Editing a minibinder against a bacterial ASCH domain-containing protein

This site on a bacterial ASCH domain-containing protein mixes two kinds of chemistry. Tryptophans and aliphatic side chains form a nonpolar patch, with lysine, arginine and glutamate close by. A binder has to cover the greasy surface while leaving the polar groups either in water or with suitable partners. Nothing here is measured, and every structure and outcome is a computed prediction.

Target sequence: MSVAVQPPLHKANVGSSSLKKYVLTLSKNFMSTHPKAGQPTNFFIKVQQGEKIHTIRGNYELWQKRISEINNGKAVLCIREWSGKPYRSAQTELMQLNKVGLQKIEWTPLGWFIDGVESDVRTKKLARNDGLSLEDFAAWFKGGIVMEDKYNMEPMAIIHFTDFRY

Starting binder sequence: DDDDDDDNKKEFELLIKLFKYPQSIKLKGDKVEMKTKDGTYIFNLEQLKEARGSGLFEDYKIQFYLQLIYEVMLDMQEEKKKQ

This is the structural model for those sequences.
């Protein structure tokens, strides 16, 4: 019997067979630095409905390594949310993905760069695909920018839940 | 398609409320008037594009704000070309 699918992908048996799990936690509520602090994001249902088709996270190199392992069958991505306060409550798992897209995104004064190439992508399209209005995305992004120097931010990862690419 | 122009105007107004950076920023037809402590600037679309990367404003939050305004202005121009 061929077991190329059985041991790592046959099923998720606790304690007998498991793939490495990388957790991606969706914010249930807007964070304290956001104008809508405490209001629900509805990211969980937006992912289920296909409205939120990606998320944008810092530390591109970390996610590059993780996503390589996921796409090579050595890990799965677990999309979860906290049932209450972050790090103070249980997590609810929405889904597991064994195929995930990755693109590098950078903001500069000249605009967005995706995978190192200047892009004409509208910020509102990035926001919509991230499950946010332009205003909410801008407020979140403004508070979350990590600058490498005065004019350049650290590269971020667009983590794609679908086959869509920029 | 006046409804599409109204949506872009609403988006512009929400953005200026969000960032509250300049002493005054207004949409005047197809131009943006920006009043700062260093003077009043009036940008058409091409001038706004040039201002984004020129170093005219050193604060990255202002530059990000200018990119969003430029994008809304592009959407307005594209909607007018469809009409």
């Amino acid at each position: 019997m061929s077991v190329a699918v059985q041991p790592p992908l046959h099923k998720a048996n606790v304690g007998s067979s498991s793939l490495k799990k990388y957790v991606l936690t969706l914010s249930k509520n807007f964070m304290s630095t956001h104008p809508k602090a405490g209001q629900p994001t509805n990211f969980f249902i937006k992912v289920q409905q296909g409205e939120k088709i990606h998320t944008i996270r810092g530390n591109y190199e970390l996610w590059q390594k993780r996503i390589s392992e996921i796409n090579n069958g050595k890990a799965v991505l677990c999309i979860r949310e906290w049932s209450g306060k972050p790090y103070r409550s249980a997590q609810t798992e929405l889904m597991q993905l064994n195929k995930v897209g990755l693109q590098k995104i950078e903001w500069t004064p000249l605009g967005w760069f995706i995978d190192g190439v200047e892009s004409d992508v509208r910020t509102k399209k990035l926001a919509r695909n991230d499950g946010l209005s332009l205003e909410d995305f801008a407020a979140w992004f403004k508070g979350g920018i990590v600058m490498e120097d005065k004019y350049n931010m650290e590269p971020m990862a667009i983590i794609h839940f679908t086959d869509f690419r920029y | 398609d006046d409804d599409d122009d109204d949506d872009n105007k609403k988006e512009f107004e929400l953005l200026i409320k969000l960032f509250k950076y300049p002493q005054s920023i207004k949409l005047k037809g197809d131009k943006v008037e920006m009043k700062t402590k260093d003077g009043t600037y009036i940008f058409n679309l091409e001038q706004l594009k040039e201002a984004r990367g020129s170093g005219l404003f050193e604060d990255y939050k202002i530059q990000f704000y200018l990119q969003l305004i430029y994008e809304v202005m592009l959407d307005m121009q594209e909607e007018k070309k469809k009409q």

The binder has 83 residues, so every residue numbered above 100 belongs to the target; all lower numbers below are the binder's. It meets the target mainly through helices 1 and 3. The starting design serves as the first lead.

Step 1. Consider Tyr60→Pro + Lys61→Gln + Gln63→Leu + Phe64→Trp, at the start of helix 3. Tyr60 lies against target Trp107, Ile145 and Met147, Lys61 against Lys142, and Gln63 against Trp107 and Pro109. Phe64 sits among Trp107, Trp112, Ala138 and Phe141. The set improves predicted binding and becomes the current lead. Trp64 keeps Trp107, Trp112 and Ala138, reaches Phe137, Ile145 and Val146, and hydrogen-bonds to the Ala138 backbone. Leu63 keeps its predecessor's partners, Gln61 adds Val146, and Pro60 only grazes the target. The larger indole, with its NH donor, plausibly fills the patch better, and Gln61 removes a positive charge beside Lys142, but no edit can be credited alone.

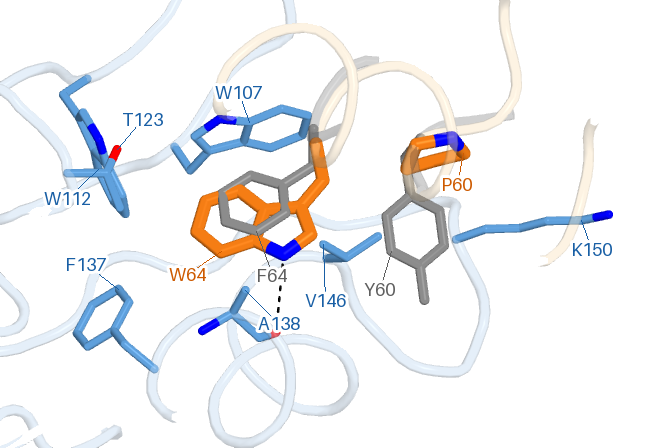
Phe64→Trp and Tyr60→Pro, with old side chains in gray, new ones in orange, and target residues including Trp107, Trp112, Ala138 and Val146 in blue. These views use one predicted model apiece and draw its polar contacts as dashes; the text goes by what most predictions agree on, which may be fewer bonds.

Step 2. The edits are Gln61→Tyr + Glu71→Met, both on helix 3. Gln61 touches target Lys142 and Val146, while Glu71 rests against Arg122 and Thr123 and hydrogen-bonds to the threonine's backbone and side chain. This binder is predicted to bind far more weakly than the current lead and is dropped. It cannot be placed reliably on the target, so its contacts are unknown. Methionine is a poor substitute for a carboxylate as a hydrogen-bond acceptor, which is a likely cause, though the bulky tyrosine may contribute.

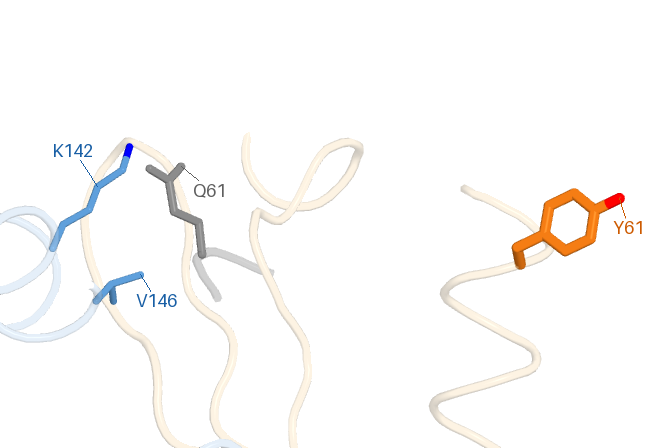
Gln61→Tyr laid onto the earlier design's pose, beside target Lys142 and Val146.

Step 3. Val32→Ile + Leu68→Ile pairs a strand 2 position that has no lasting target contact with a helix 3 leucine touching target Thr123 and Ala138. For this binder, the pair helps predicted binding, and both edits are carried forward. Ile68 keeps those partners and adds Leu134, Ile32 stays out of the interface, and Gln61 loses its contact with Val146. The β-branched side chain at 68 may fit this surface better, although an effect of Ile32 on the binder's fold cannot be excluded.

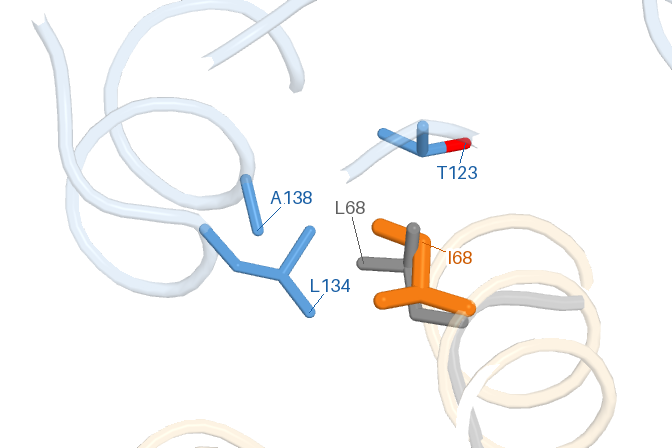
Leu68→Ile with target Thr123, Leu134 and Ala138.

Step 4. Consider Leu14→Asp + Gly53→Lys. Leu14, on helix 1, leans on target Glu135, and Gly53, on helix 2, just brushes Leu110. The pair greatly worsens modelled binding and is set aside. No dependable bound arrangement emerges. Aspartate would replace a nonpolar contact with a negative charge next to Glu135, so repulsion is a reasonable inference. Lysine also adds bulk where there was no side chain.

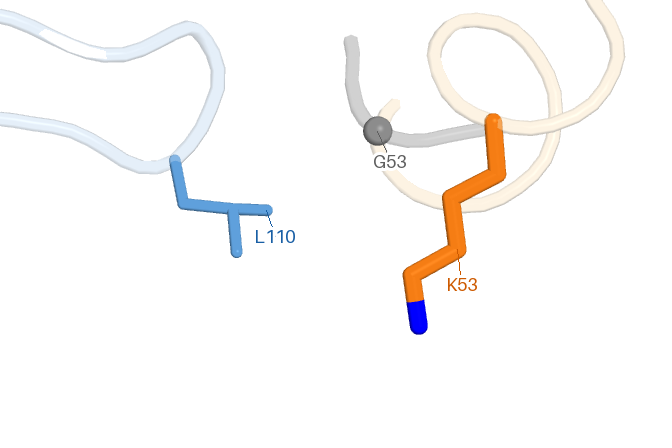
Gly53→Lys laid onto the earlier design's pose, near target Leu110.

Step 5. This step makes Arg52→His + Gln67→Asp + Glu71→Leu + Asp75→Glu. Arg52 skims the target's Pro109, Leu110 and Gly111, and Gln67 both lies against Trp107 and hydrogen-bonds to it. Glu71 holds Thr123, while Asp75 forms salt bridges with Arg122 and Lys124. The variant is expected to bind much more weakly than the current lead, which stays. Its position on the target is uncertain. Leucine cannot make Glu71's hydrogen bonds and aspartate may be too short to reach Trp107, but the loss cannot be apportioned among the edits.

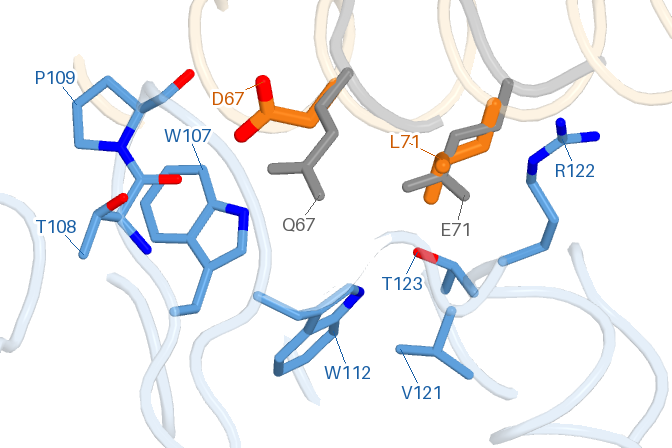
Glu71→Leu and Gln67→Asp laid onto the earlier design's pose, with target residues including Trp107, Trp112, Arg122 and Thr123.

Step 6. In Leu15→Ile + Gln67→Glu, the old leucine touches target Leu134 and Glu135, and the old glutamine is hydrogen-bonded to Trp107. These edits strongly hinder predicted binding and are not kept. The model finds no trustworthy placement. Glutamate has nearly the shape of glutamine, but it lacks the amide donor and brings a charge beside an aromatic ring, where shedding water may be costly. Isoleucine could also disturb the packing of helix 1.

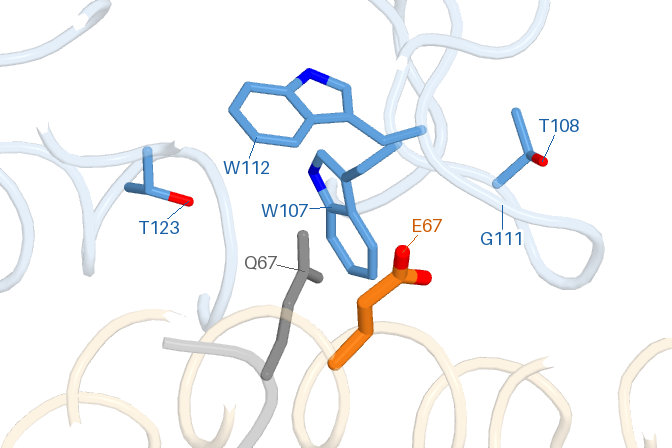
Gln67→Glu with target Trp107, Thr108, Gly111, Trp112 and Thr123.

Step 7. Consider Glu71→His + Glu78→Met. Glu71 is the hydrogen-bond partner of target Thr123, and Glu78, farther along helix 3, forms a salt bridge with Arg122. Computed binding is far worse, and the current lead is unchanged. There is no reliable complex to inspect. Both edits remove negative charge from beside a basic stretch of the target, and histidine probably cannot reproduce the carboxylate's geometry at Thr123.

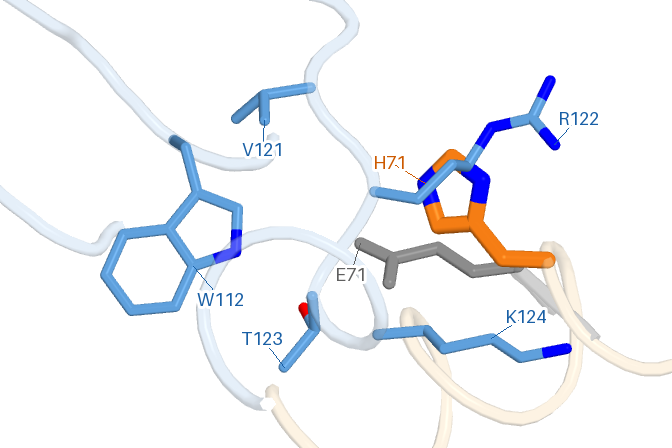
Glu71→His laid onto the earlier design's pose, with target residues including Arg122, Thr123 and Lys124.

Step 8. The edits are Tyr65→Leu + Leu74→Arg, on helix 3, where Tyr65 rests against target Lys142 and Leu74 against Arg122. This binder is predicted to bind far more weakly than the current lead and is dropped. Leu65 makes no persistent target contact. Arg74 gains a salt bridge with Asp120 but sits against the like-charged Arg122. Elsewhere, Ile68 loses Thr123 and Asp75 loses its bridge to Lys124. The new ion pair apparently does not repay the repulsion and lost contacts.

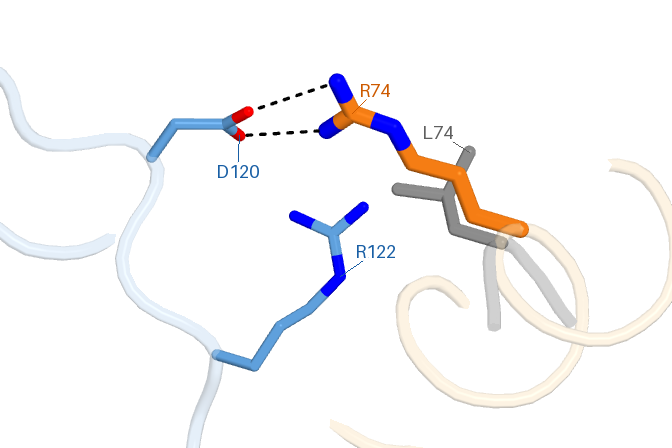
Leu74→Arg with target Asp120 and Arg122.

Step 9. Leu15→Phe + Tyr65→His + Glu71→Asp + Asp75→Ile alters both main contact helices. Leu15 touches target Leu134 and Glu135, Tyr65 touches Lys142, Glu71 hydrogen-bonds to Thr123, and Asp75 pairs with Arg122 and Lys124. For this binder, the set severely hinders modelled binding and is discarded. No convincing bound structure results. Aspartate keeps the charge at 71 but may fall short of Thr123, and isoleucine cannot form salt bridges. The new rings at 15 and 65 may add to the loss.

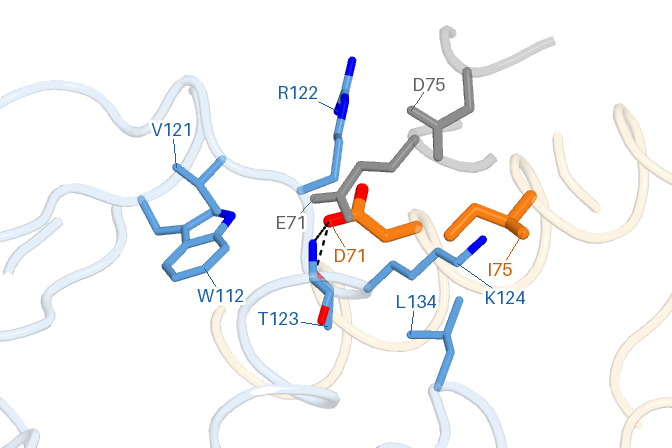
Glu71→Asp and Asp75→Ile with target residues including Arg122, Thr123, Lys124 and Leu134.

Step 10. Consider Arg52→Ile alone, at a helix 2 position in only light contact with target Pro109, Leu110 and Gly111. It greatly worsens predicted binding and is not kept. The variant has no well-defined placement, and such faint original contacts do not explain so large a loss. Arginine may support the binder's own structure, since β-branched isoleucine is less suited to a helix.

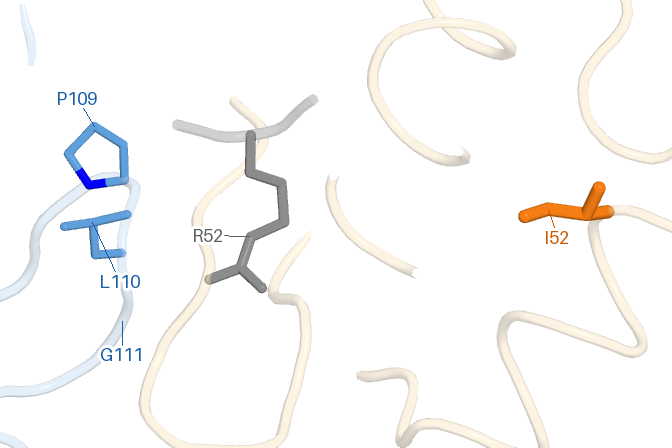
Arg52→Ile laid onto the earlier design's pose, beside target Pro109, Leu110 and Gly111.

Step 11. This step makes Trp64→Asn + Tyr65→Asp. In the current lead, Trp64 contacts target Trp107, Trp112, Phe137, Ala138, Phe141, Lys142 and Ile145 and hydrogen-bonds to the Ala138 backbone, while Tyr65 lies against Lys142. The variant is computed to bind much more weakly and is dropped. Its bound position is unresolved. Replacing the rings with small polar side chains probably leaves the nonpolar patch unfilled, and any attraction between Asp65 and Lys142 seems insufficient to compensate.

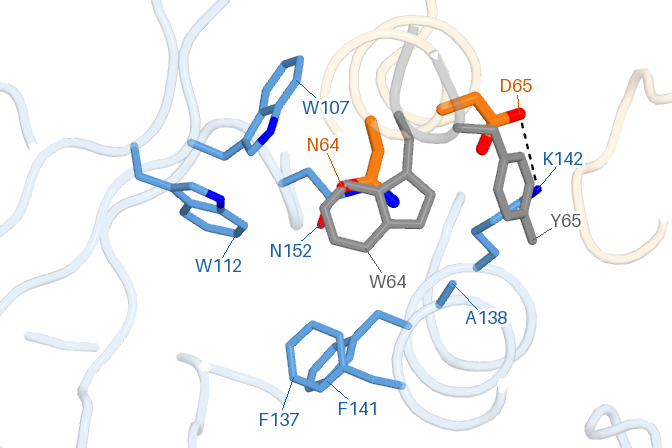
Trp64→Asn and Tyr65→Asp with target residues including Trp107, Trp112, Phe137, Phe141 and Lys142.

Step 12. Glu71→Lys + Asp75→Glu changes the acid that hydrogen-bonds to target Thr123 and the acid that bridges Arg122 and Lys124. The pair strongly hinders predicted binding, so the current lead stays. New contacts cannot be assigned with confidence. Lysine cannot accept hydrogen bonds and would face basic residues, making it the likelier cause. Every variant replacing Glu71 fares badly, though each also carries other edits.

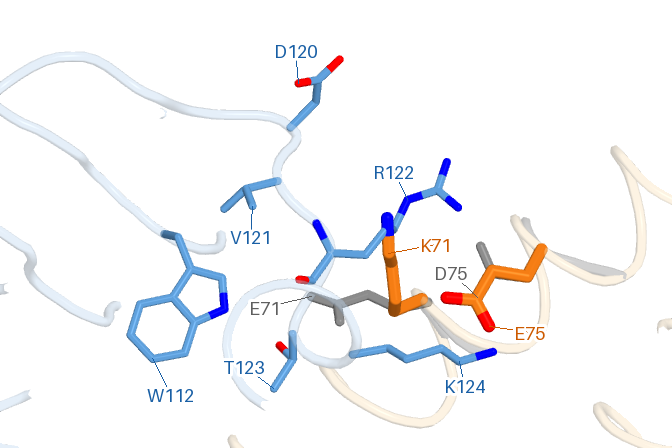
Glu71→Lys and Asp75→Glu laid onto the earlier design's pose, with target residues including Arg122, Thr123 and Lys124.

Step 13. Consider Leu14→Asp by itself, replacing the helix 1 leucine that lies against target Glu135. It greatly worsens expected binding and is set aside. No reliable complex is found. This edit is therefore enough to produce a loss like that of step 4, while the effect of Gly53→Lys remains unknown. Lost packing and repulsion from Glu135 are the likely reasons.

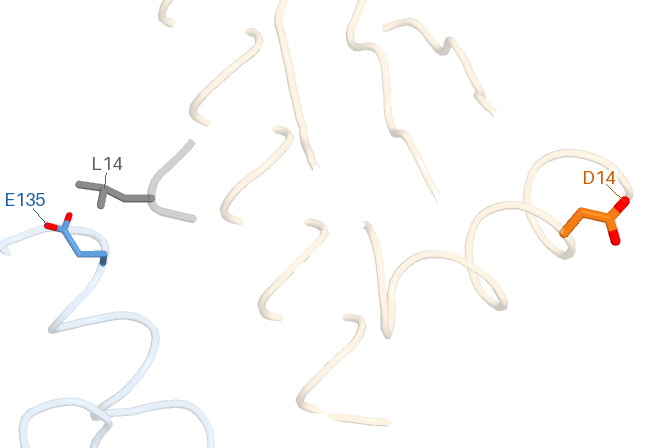
Leu14→Asp laid onto the earlier design's pose, beside target Glu135.

Step 14. The edit is Lys26→Glu, a charge reversal on strand 1, where the lysine has no lasting target contact. This binder is predicted to bind more strongly than the current lead and replaces it. Glu26 also stays out of the interface. On helix 1, Glu11 is no longer close to the like-charged target Glu135, and Leu15 loses its contact with that residue. Eased repulsion or a longer-range charge effect may contribute, but no direct contact explains the gain.

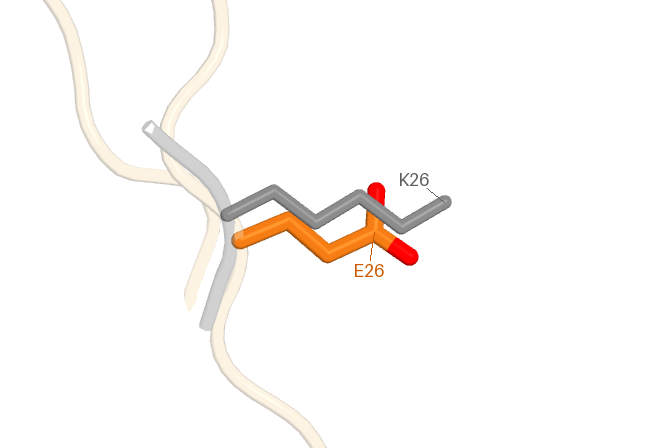
Lys26→Glu, with no target residue close enough to be drawn.

Step 15. Tyr21→Glu changes a loop residue that has no lasting target contact. For this binder, the edit strongly hinders predicted binding and is not kept. Glu21 makes no stable contact either, but Asn8 loses its hydrogen bond to target Lys124. The tyrosine may help position helix 1, although the contacts account poorly for a loss this large.

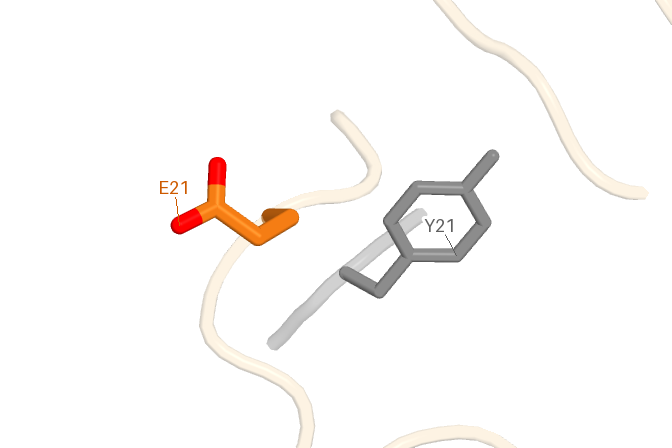
Tyr21→Glu, with no target residue near enough to be shown.

The best design is the lead from step 14, carrying Lys26→Glu + Val32→Ile + Tyr60→Pro + Lys61→Gln + Gln63→Leu + Phe64→Trp + Leu68→Ile. It is predicted to bind far better than the start, and its interface is modelled with confidence.

Final binder sequence: DDDDDDDNKKEFELLIKLFKYPQSIELKGDKIEMKTKDGTYIFNLEQLKEARGSGLFEDPQILWYLQIIYEVMLDMQEEKKKQ

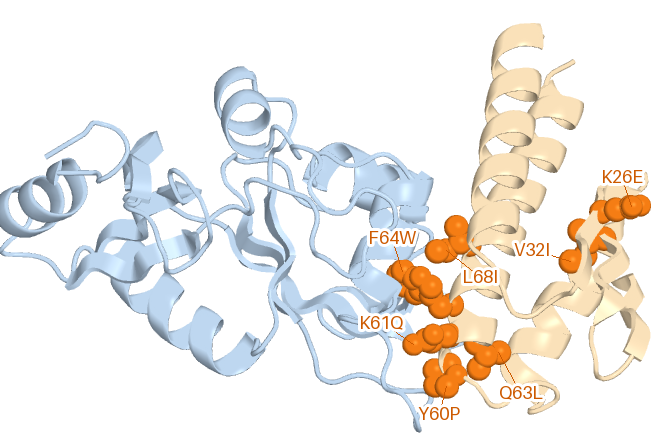
The whole final complex, with the target in pale blue, the binder in pale orange, and side chains that differ from the start as orange spheres.

The predictions favor a helix 3 that turns from nonpolar to acidic along its length. At the nonpolar end, they favor a large aromatic with a donor, Trp64, against target Trp107 and Trp112 and hydrogen-bonded to the Ala138 backbone. Around it sit aliphatic Leu63 and Ile68, Pro60 on Val146, neutral Gln67 on Trp107, and Gln61 and Tyr65 on Lys142. At the acidic end, they favor Glu71 accepting hydrogen bonds from Thr123, Asp75 pairing with Arg122 and Lys124, and uncharged Leu74 against Arg122. Most of these preferences rest on grouped edits. Helix 1 supplies Leu14, Leu15 and Leu18 along target Leu134, Glu135 and Ala139, with Asn8 and Glu11 engaging Lys124.

The predictions disfavor aspartate at 14 and, less directly, acids at 67, small polar residues at 64 and 65, replacement of Glu71, and positive charge beside target Arg122. They also favor keeping Arg52 and Tyr21 despite their little or no target contact. Glutamate is predicted to help at 26 and harm at 21, so negative charge away from the interface has to be judged position by position.